The target is a DUF1508 domain-containing protein from Methylobacteriaceae.

Target sequence: MASPHYVIRRSRSGRFNFTLLAEHGRINGVVVVPTENRSKEEVAQHAREKIRALAEDLNAVASRAALP

Starting nanobody, numbered sequentially along the chain: QVQLVESGGGPVEAGGSLRLSCAASGRTASSYNMAWFRQAPGKEREFLSVLWSRSGSTSIADSVKGRFTMSRDPAKITVYLQMNGLKPEDTAVYYCAAFKGALIIIDGRVYNPIDWGQGTQVTVSS

Backbone model:
Amino acid sequence: MASPHYVIRRSRSGRFNFTLLAEHGRINGVVVVPTENRSKEEVAQHAREKIRALAEDLNAVASRAALP
Amino acid sequence: QVQLVESGGGPVEAGGSLRLSCAASGRTASSYNMAWFRQAPGKEREFLSVLWSRSGSTSIADSVKGRFTMSRDPAKITVYLQMNGLKPEDTAVYYCAAFKGALIIIDGRVYNPIDWGQGTQVTVSS
């Protein structure tokens, strides 16, 4: 195969695994984005946006003081 | 910006060992995390290891844990990748990388702003 950078296929599941590797540890997760009729770059941008949203939610939860 | 120069690649027989070096230079080079990646023909670059600038600790990919070890010259901004028990499937171009913060990988692709070296070829013969 000439390149592992495949064009996004119309019938793909839209699940994108991600890893955040940091000094403090790692997070593995998945985001789901629509891939039908979208370029690889558009899908990647959308996946990054979803990861950012997850990070904001995680930060909000983790920033709470001890629960009652 | 960080300038990176890899060295130490070359041919090696299966089961052998090789030590790669990456010399970093630049005004703030010591503040960057330093990492090793590799790219086999027809594949994406694969993360291997990182040395975290703040703590000096390392993280290593499961695929090479037990065979590869990353270290740093305590007096310099040079990092090493010690590769033992080499196999033909380790044949790849090995890249040094410098980046700040955490590493983001989505479906095998790195999305950080990365300063890359030019790479050094490792060829493992059977």

Every structure and every shift in binding described here comes from prediction, not from measurement.

## Mutant 1

A102→D and Y111→H, both in the binder's CDR3, are computed to make no real difference. Neither this mutant nor the starting design has a reliable placement on the target, so there are no contacts to compare.

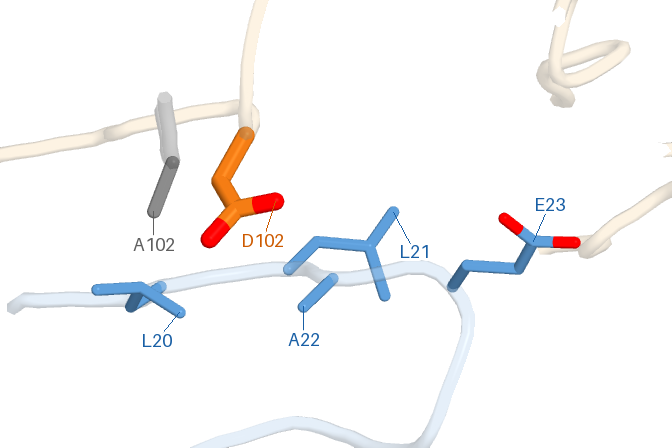
A102→D beside target L20 to E23, with the old side chain gray, the new one orange and target residues blue. Only one of the repeated predictions is pictured each time, with dashes for its possible hydrogen bonds; the description keeps to bonds found in a majority of the models.

## Mutant 2

S55→T in CDR2, with I106→F and R109→W in CDR3, is expected neither to help nor to hurt. The added aromatic bulk yields no dependable binding mode, and the starting design remains the parent.

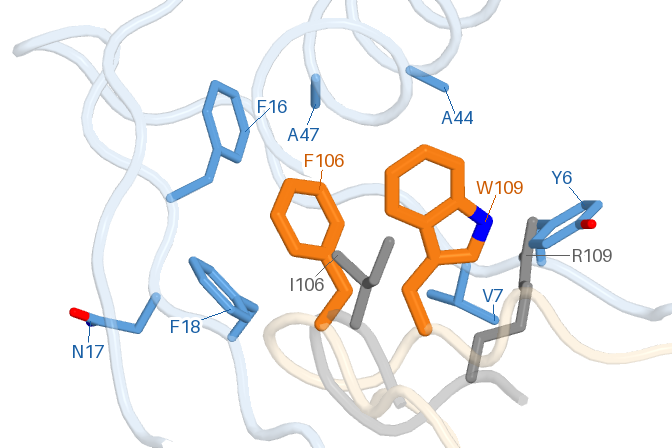
I106→F and R109→W, with target residues including F16, F18 and A47.

## Mutant 3

Combining R54→S in CDR2 with D107→G and R109→D in CDR3 also leaves predicted binding about level. The placement is still uncertain, and the parent stays.

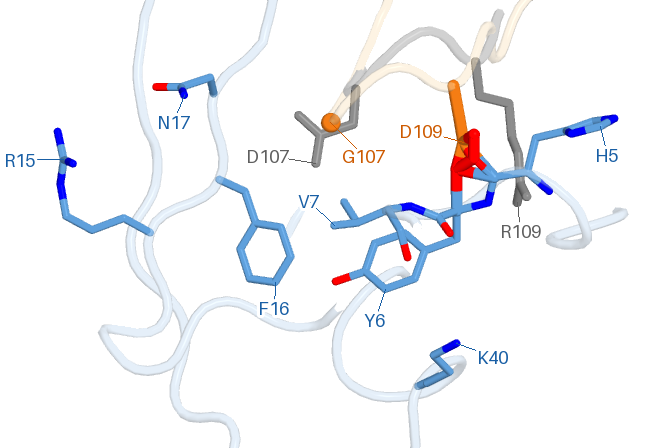
D107→G and R109→D, with target residues including R15, F16 and N17.

## Mutant 4

I105→L and D107→E in CDR3 are computed to be favorable, and this mutant becomes the parent. A defined complex now appears. Binder L105 packs against target T19, and their backbones share a hydrogen bond. Binder E107 rests on target F16 and N17, with hydrogen bonds to both the backbone and side chain of N17.

Backbone bonds at alternating residues suggest that CDR3 lies along a target strand, as in a β-sheet. This mutant alone cannot show which change matters.

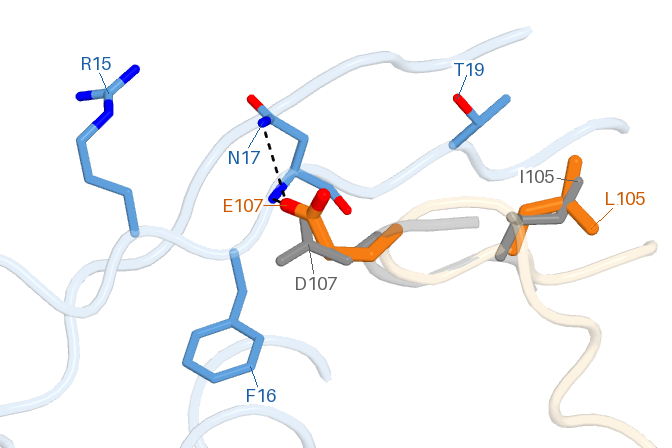
D107→E and I105→L, with target R15, F16, N17 and T19.

## Mutant 5

L105→I with E107→G is predicted to be neutral, so the parent is kept. Both backbone bonds, to target T19 and N17, survive. The side-chain contacts at both positions disappear, as does the packing of binder I106 on target F16.

This sequence differs from the start only by D107→G, so replacing that aspartate appears sufficient to establish the pairing. The two accompanying changes in mutant 3 presumably masked the benefit.

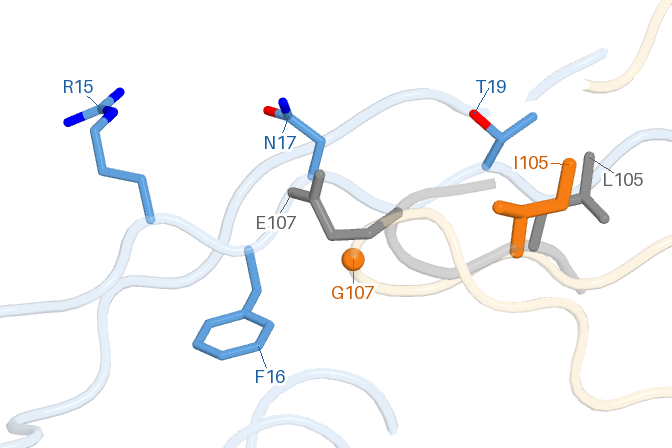
E107→G and L105→I, with target R15, F16, N17 and T19.

## Mutant 6

For I106→L in CDR3, the computed effect is negligible. Isoleucine touches target F16 and the helix residue I51, while leucine reaches only F16. Either hydrophobic shape seems acceptable, and the parent retains I106.

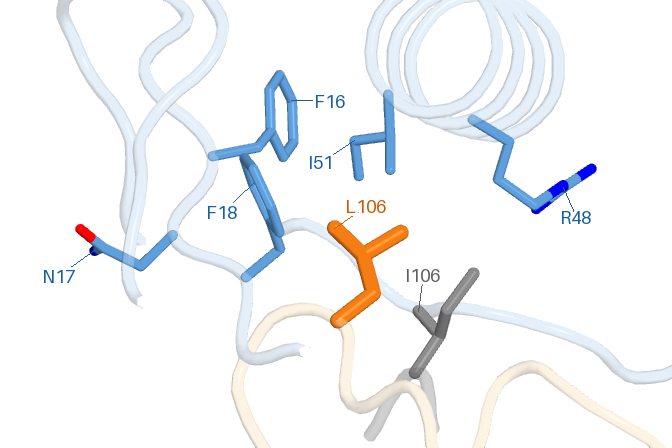
I106→L, with target residues including F16, R48 and I51.

## Mutant 7

S57→R in CDR2, together with E107→G and Y111→D in CDR3, is expected to help greatly. All three pass into the new parent.

Binder Y111 merely packed against target R48, in a helix. D111 keeps that contact and adds a salt bridge, pairing its carboxylate with the positive arginine. Binder G107 keeps only the backbone bond to target N17, and binder I106 leaves target F16. Binder S57 grazed target E23, whereas R57 finds no lasting partner. The salt bridge is the most plausible source of the gain, although no mutant isolates it.

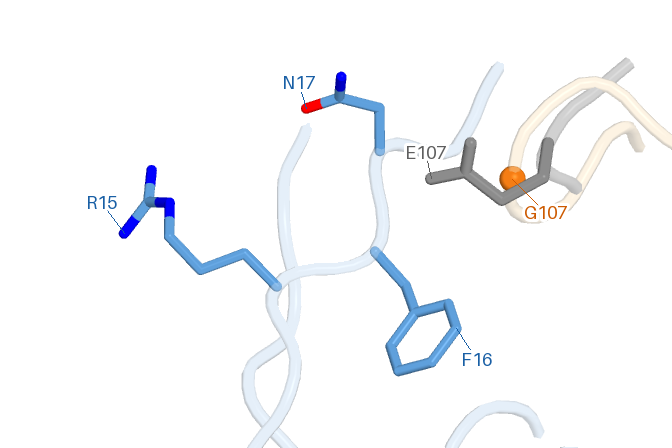
E107→G, with target R15, F16 and N17.

## Mutant 8

On its own, I104→L in CDR3 is computed to be favorable and is carried forward. Both side chains pack against target L20, so the contacts do not explain the gain. Leucine branches one carbon farther from the backbone and may simply fit this hydrophobic surface better.

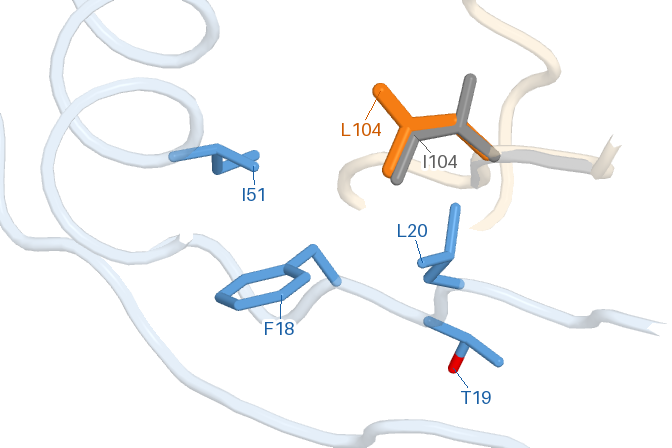
I104→L, with target F18, T19, L20 and I51.

## Mutant 9

G107→N leaves predicted binding essentially unchanged, and the parent keeps glycine. Asparagine preserves the backbone pairing with target N17, adds another hydrogen bond to that backbone and touches target F16. Binder L104 and I106 also pick up target F18 and F16, respectively. Extra contacts need not improve predicted binding, and position 107 seems to contribute mainly through its main chain.

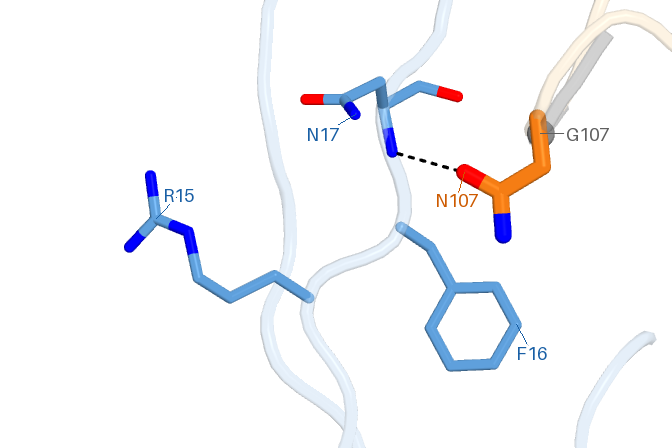
G107→N, with target R15, F16 and N17.

## Mutant 10

No appreciable effect is expected from S55→M in CDR2, and it is not adopted. Serine hydrogen-bonds to E23 in a target loop. Methionine packs against E23 and bonds to it through the backbone instead, apparently an even trade.

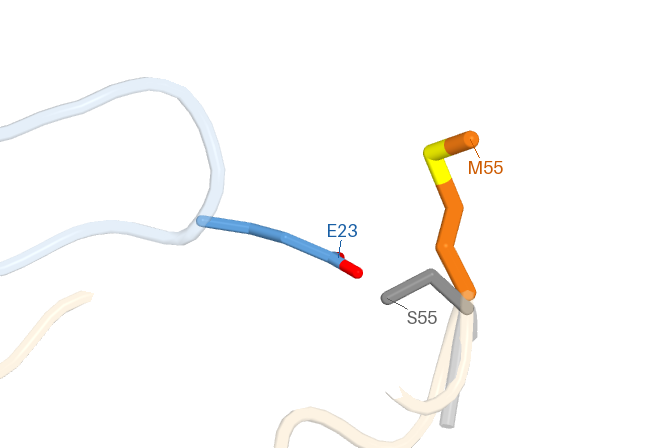
S55→M beside target E23.

## Mutant 11

S55→G in CDR2, with L103→R and L105→Q in CDR3, is computed to be strongly unfavorable and is discarded. In the parent, binder S55 bonds to target E23, while binder L103 and L105 pack and pair backbones with target L21 and T19. The mutant has no reliable placement at all. Replacing two leucines with polar residues probably undermines the strand pairing, though the three effects cannot be separated.

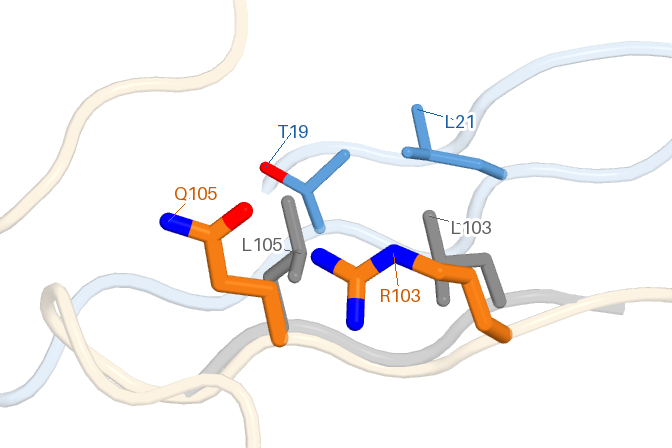
L103→R and L105→Q, with target T19 and L21.

## Mutant 12

Together, L104→Y and L105→V are expected to hurt badly, so both leucines stay. Binder Y104 still touches target L20. The shorter V105 keeps the backbone bond to target T19 but no longer packs against it. Isoleucine lost the same packing in mutant 5 without an overall penalty, which casts suspicion on the bulky tyrosine, but neither change is tested alone.

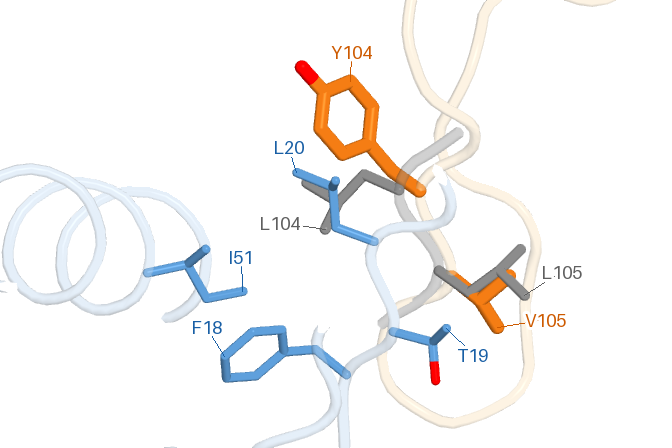
L105→V and L104→Y, with target F18, T19, L20 and I51.

## Mutant 13

The single change L103→S is computed to be highly unfavorable and is not kept. Serine maintains the backbone bond to target L21 but loses the side-chain packing. The disturbance spreads: binder A102 and L104 lose target L20, and binder L105 shifts from target T19 to L21.

A backbone bond alone is evidently insufficient here. The leucine probably both covers a hydrophobic patch and keeps its neighbors seated.

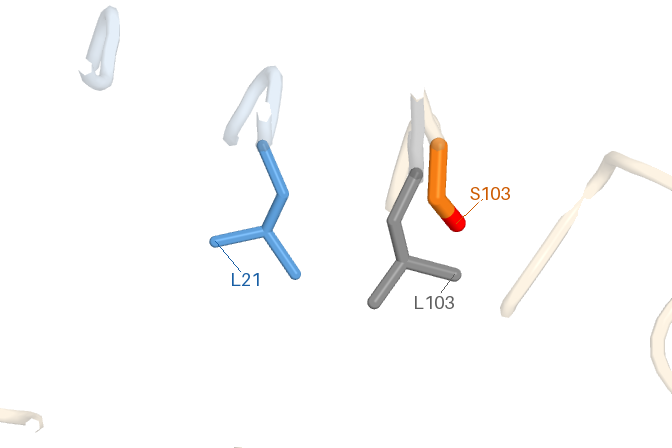
L103→S beside target L21.

## Mutant 14

R54→N in CDR2 has little predicted effect, and the parent is unchanged. The salt bridge to target E23 gives way to a glancing contact, and binder L105 stops packing on target T19. This charge pair appears dispensable, perhaps because water competes well for it.

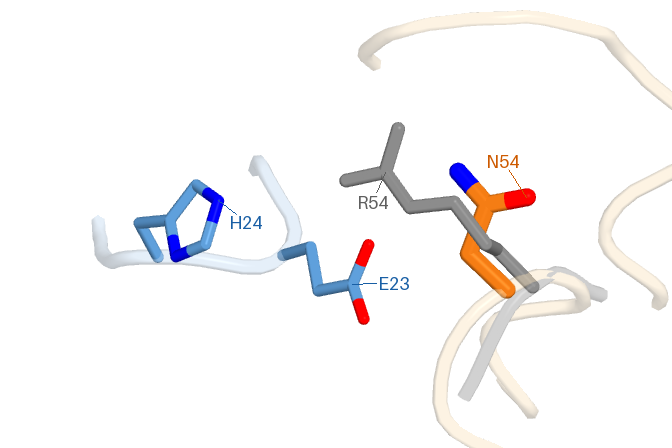
R54→N, with target E23 and H24.

## Mutant 15

S55→T in CDR2, with A102→M and D111→T in CDR3, is expected to hurt, and the parent stands. Binder T55 keeps the hydrogen bond to target E23 and adds packing. Binder M102 touches target L20 and A22, as alanine did, while binder L104 and I106 gain target F18 and F16.

The clear loss is at binder position 111, where threonine has neither the salt bridge nor the packing with target R48. That agrees with mutant 7, although the other two changes may contribute.

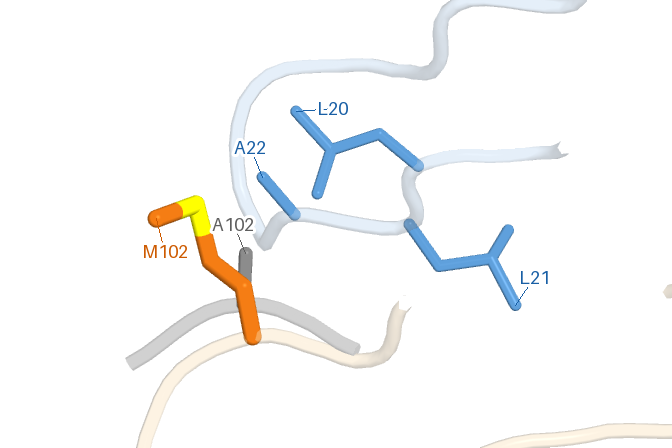
A102→M, with target L20, L21 and A22.

## Mutant 16

Pairing L103→Y with G107→K in CDR3 is computed to be very unfavorable, and neither is retained. Binder Y103 still packs and bonds with target L21, binder K107 still bonds with target N17, and binder L104 gains target I51. The contacts therefore do not account for the drop. Tyrosine may be too large, or lysine's charge may be unwelcome.

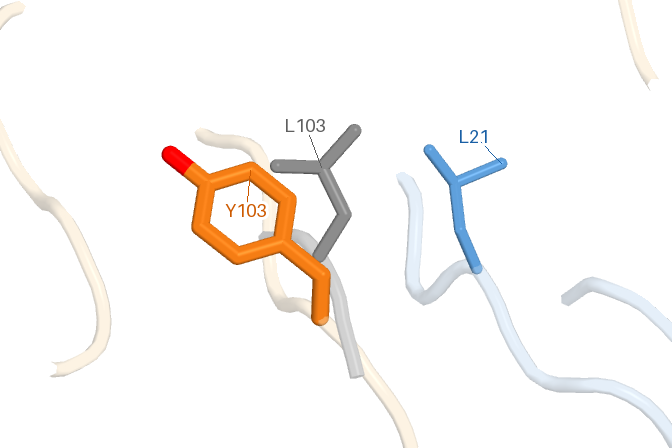
L103→Y beside target L21.

## Mutant 17

L103→I, N112→G and P113→D, all in CDR3, are predicted to be neutral overall and are not carried forward. Isoleucine preserves both the packing and the backbone bond with target L21, consistent with a preference for a leucine-sized aliphatic group. Binder A102 and L104 lose target L20, with L104 touching target F18 and I51 instead. Binder positions 112 and 113 have no persistent target contact before or after.

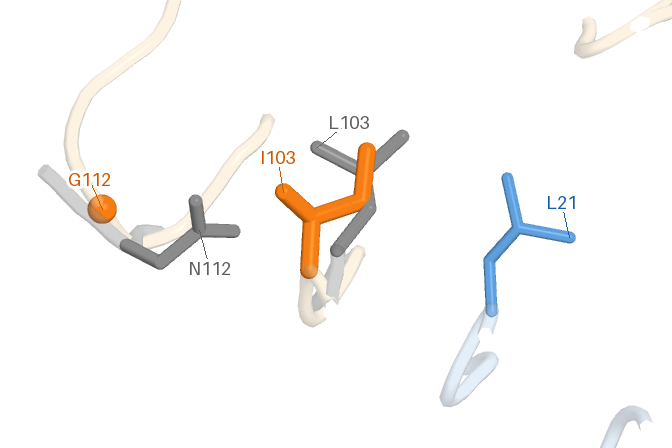
L103→I and N112→G, with target L21.

## The final design

The best design overall is mutant 8, which carries S57→R, I104→L, I105→L, D107→G and Y111→D relative to the start. It is predicted to bind far better than the starting nanobody, with moderate confidence in the modelled interface.

Final sequence: QVQLVESGGGPVEAGGSLRLSCAASGRTASSYNMAWFRQAPGKEREFLSVLWSRSGRTSIADSVKGRFTMSRDPAKITVYLQMNGLKPEDTAVYYCAAFKGALLLIGGRVDNPIDWGQGTQVTVSS

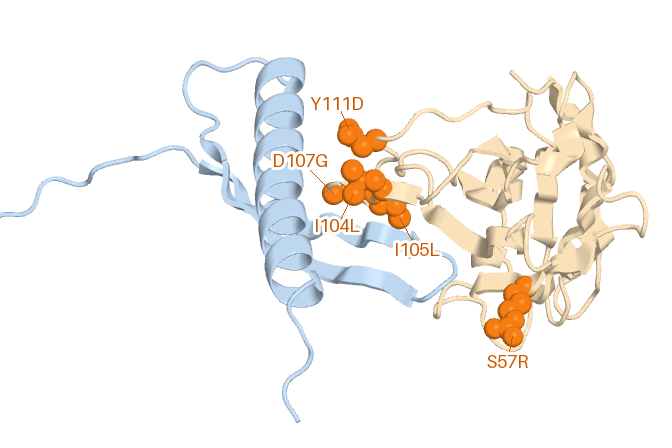
The final complex, with the target pale blue, the binder pale orange and side chains that differ from the start as orange spheres.

## What this target wants

The predictions favor a CDR3 that pairs with the target strand, with backbone bonds from binder positions 103, 105 and 107 to target L21, T19 and N17. Medium-sized aliphatic side chains support that pairing: leucine or isoleucine at 103, leucine at 104 against target L20, and leucine or isoleucine at 105 and 106. In the final model, binder I106 rests on the target helix at A47 and I51. Binder position 107 accepts glycine, asparagine or glutamate, and aspartate is favored at 111, opposite target R48.

Around this core, binder A102 touches target L20 and A22, framework F47 covers target L21, and CDR2 W52 spans target L21 to E23, although these last two binder residues are never varied. Binder positions 54 and 55, facing target E23, tolerate some substitution.

The predictions argue most directly against serine at binder position 103 and the original aspartate at 107. With less certainty, because these changes come in combinations, they also disfavor arginine or tyrosine at 103, tyrosine at 104, glutamine or valine at 105, lysine at 107 and loss of the negative charge at 111.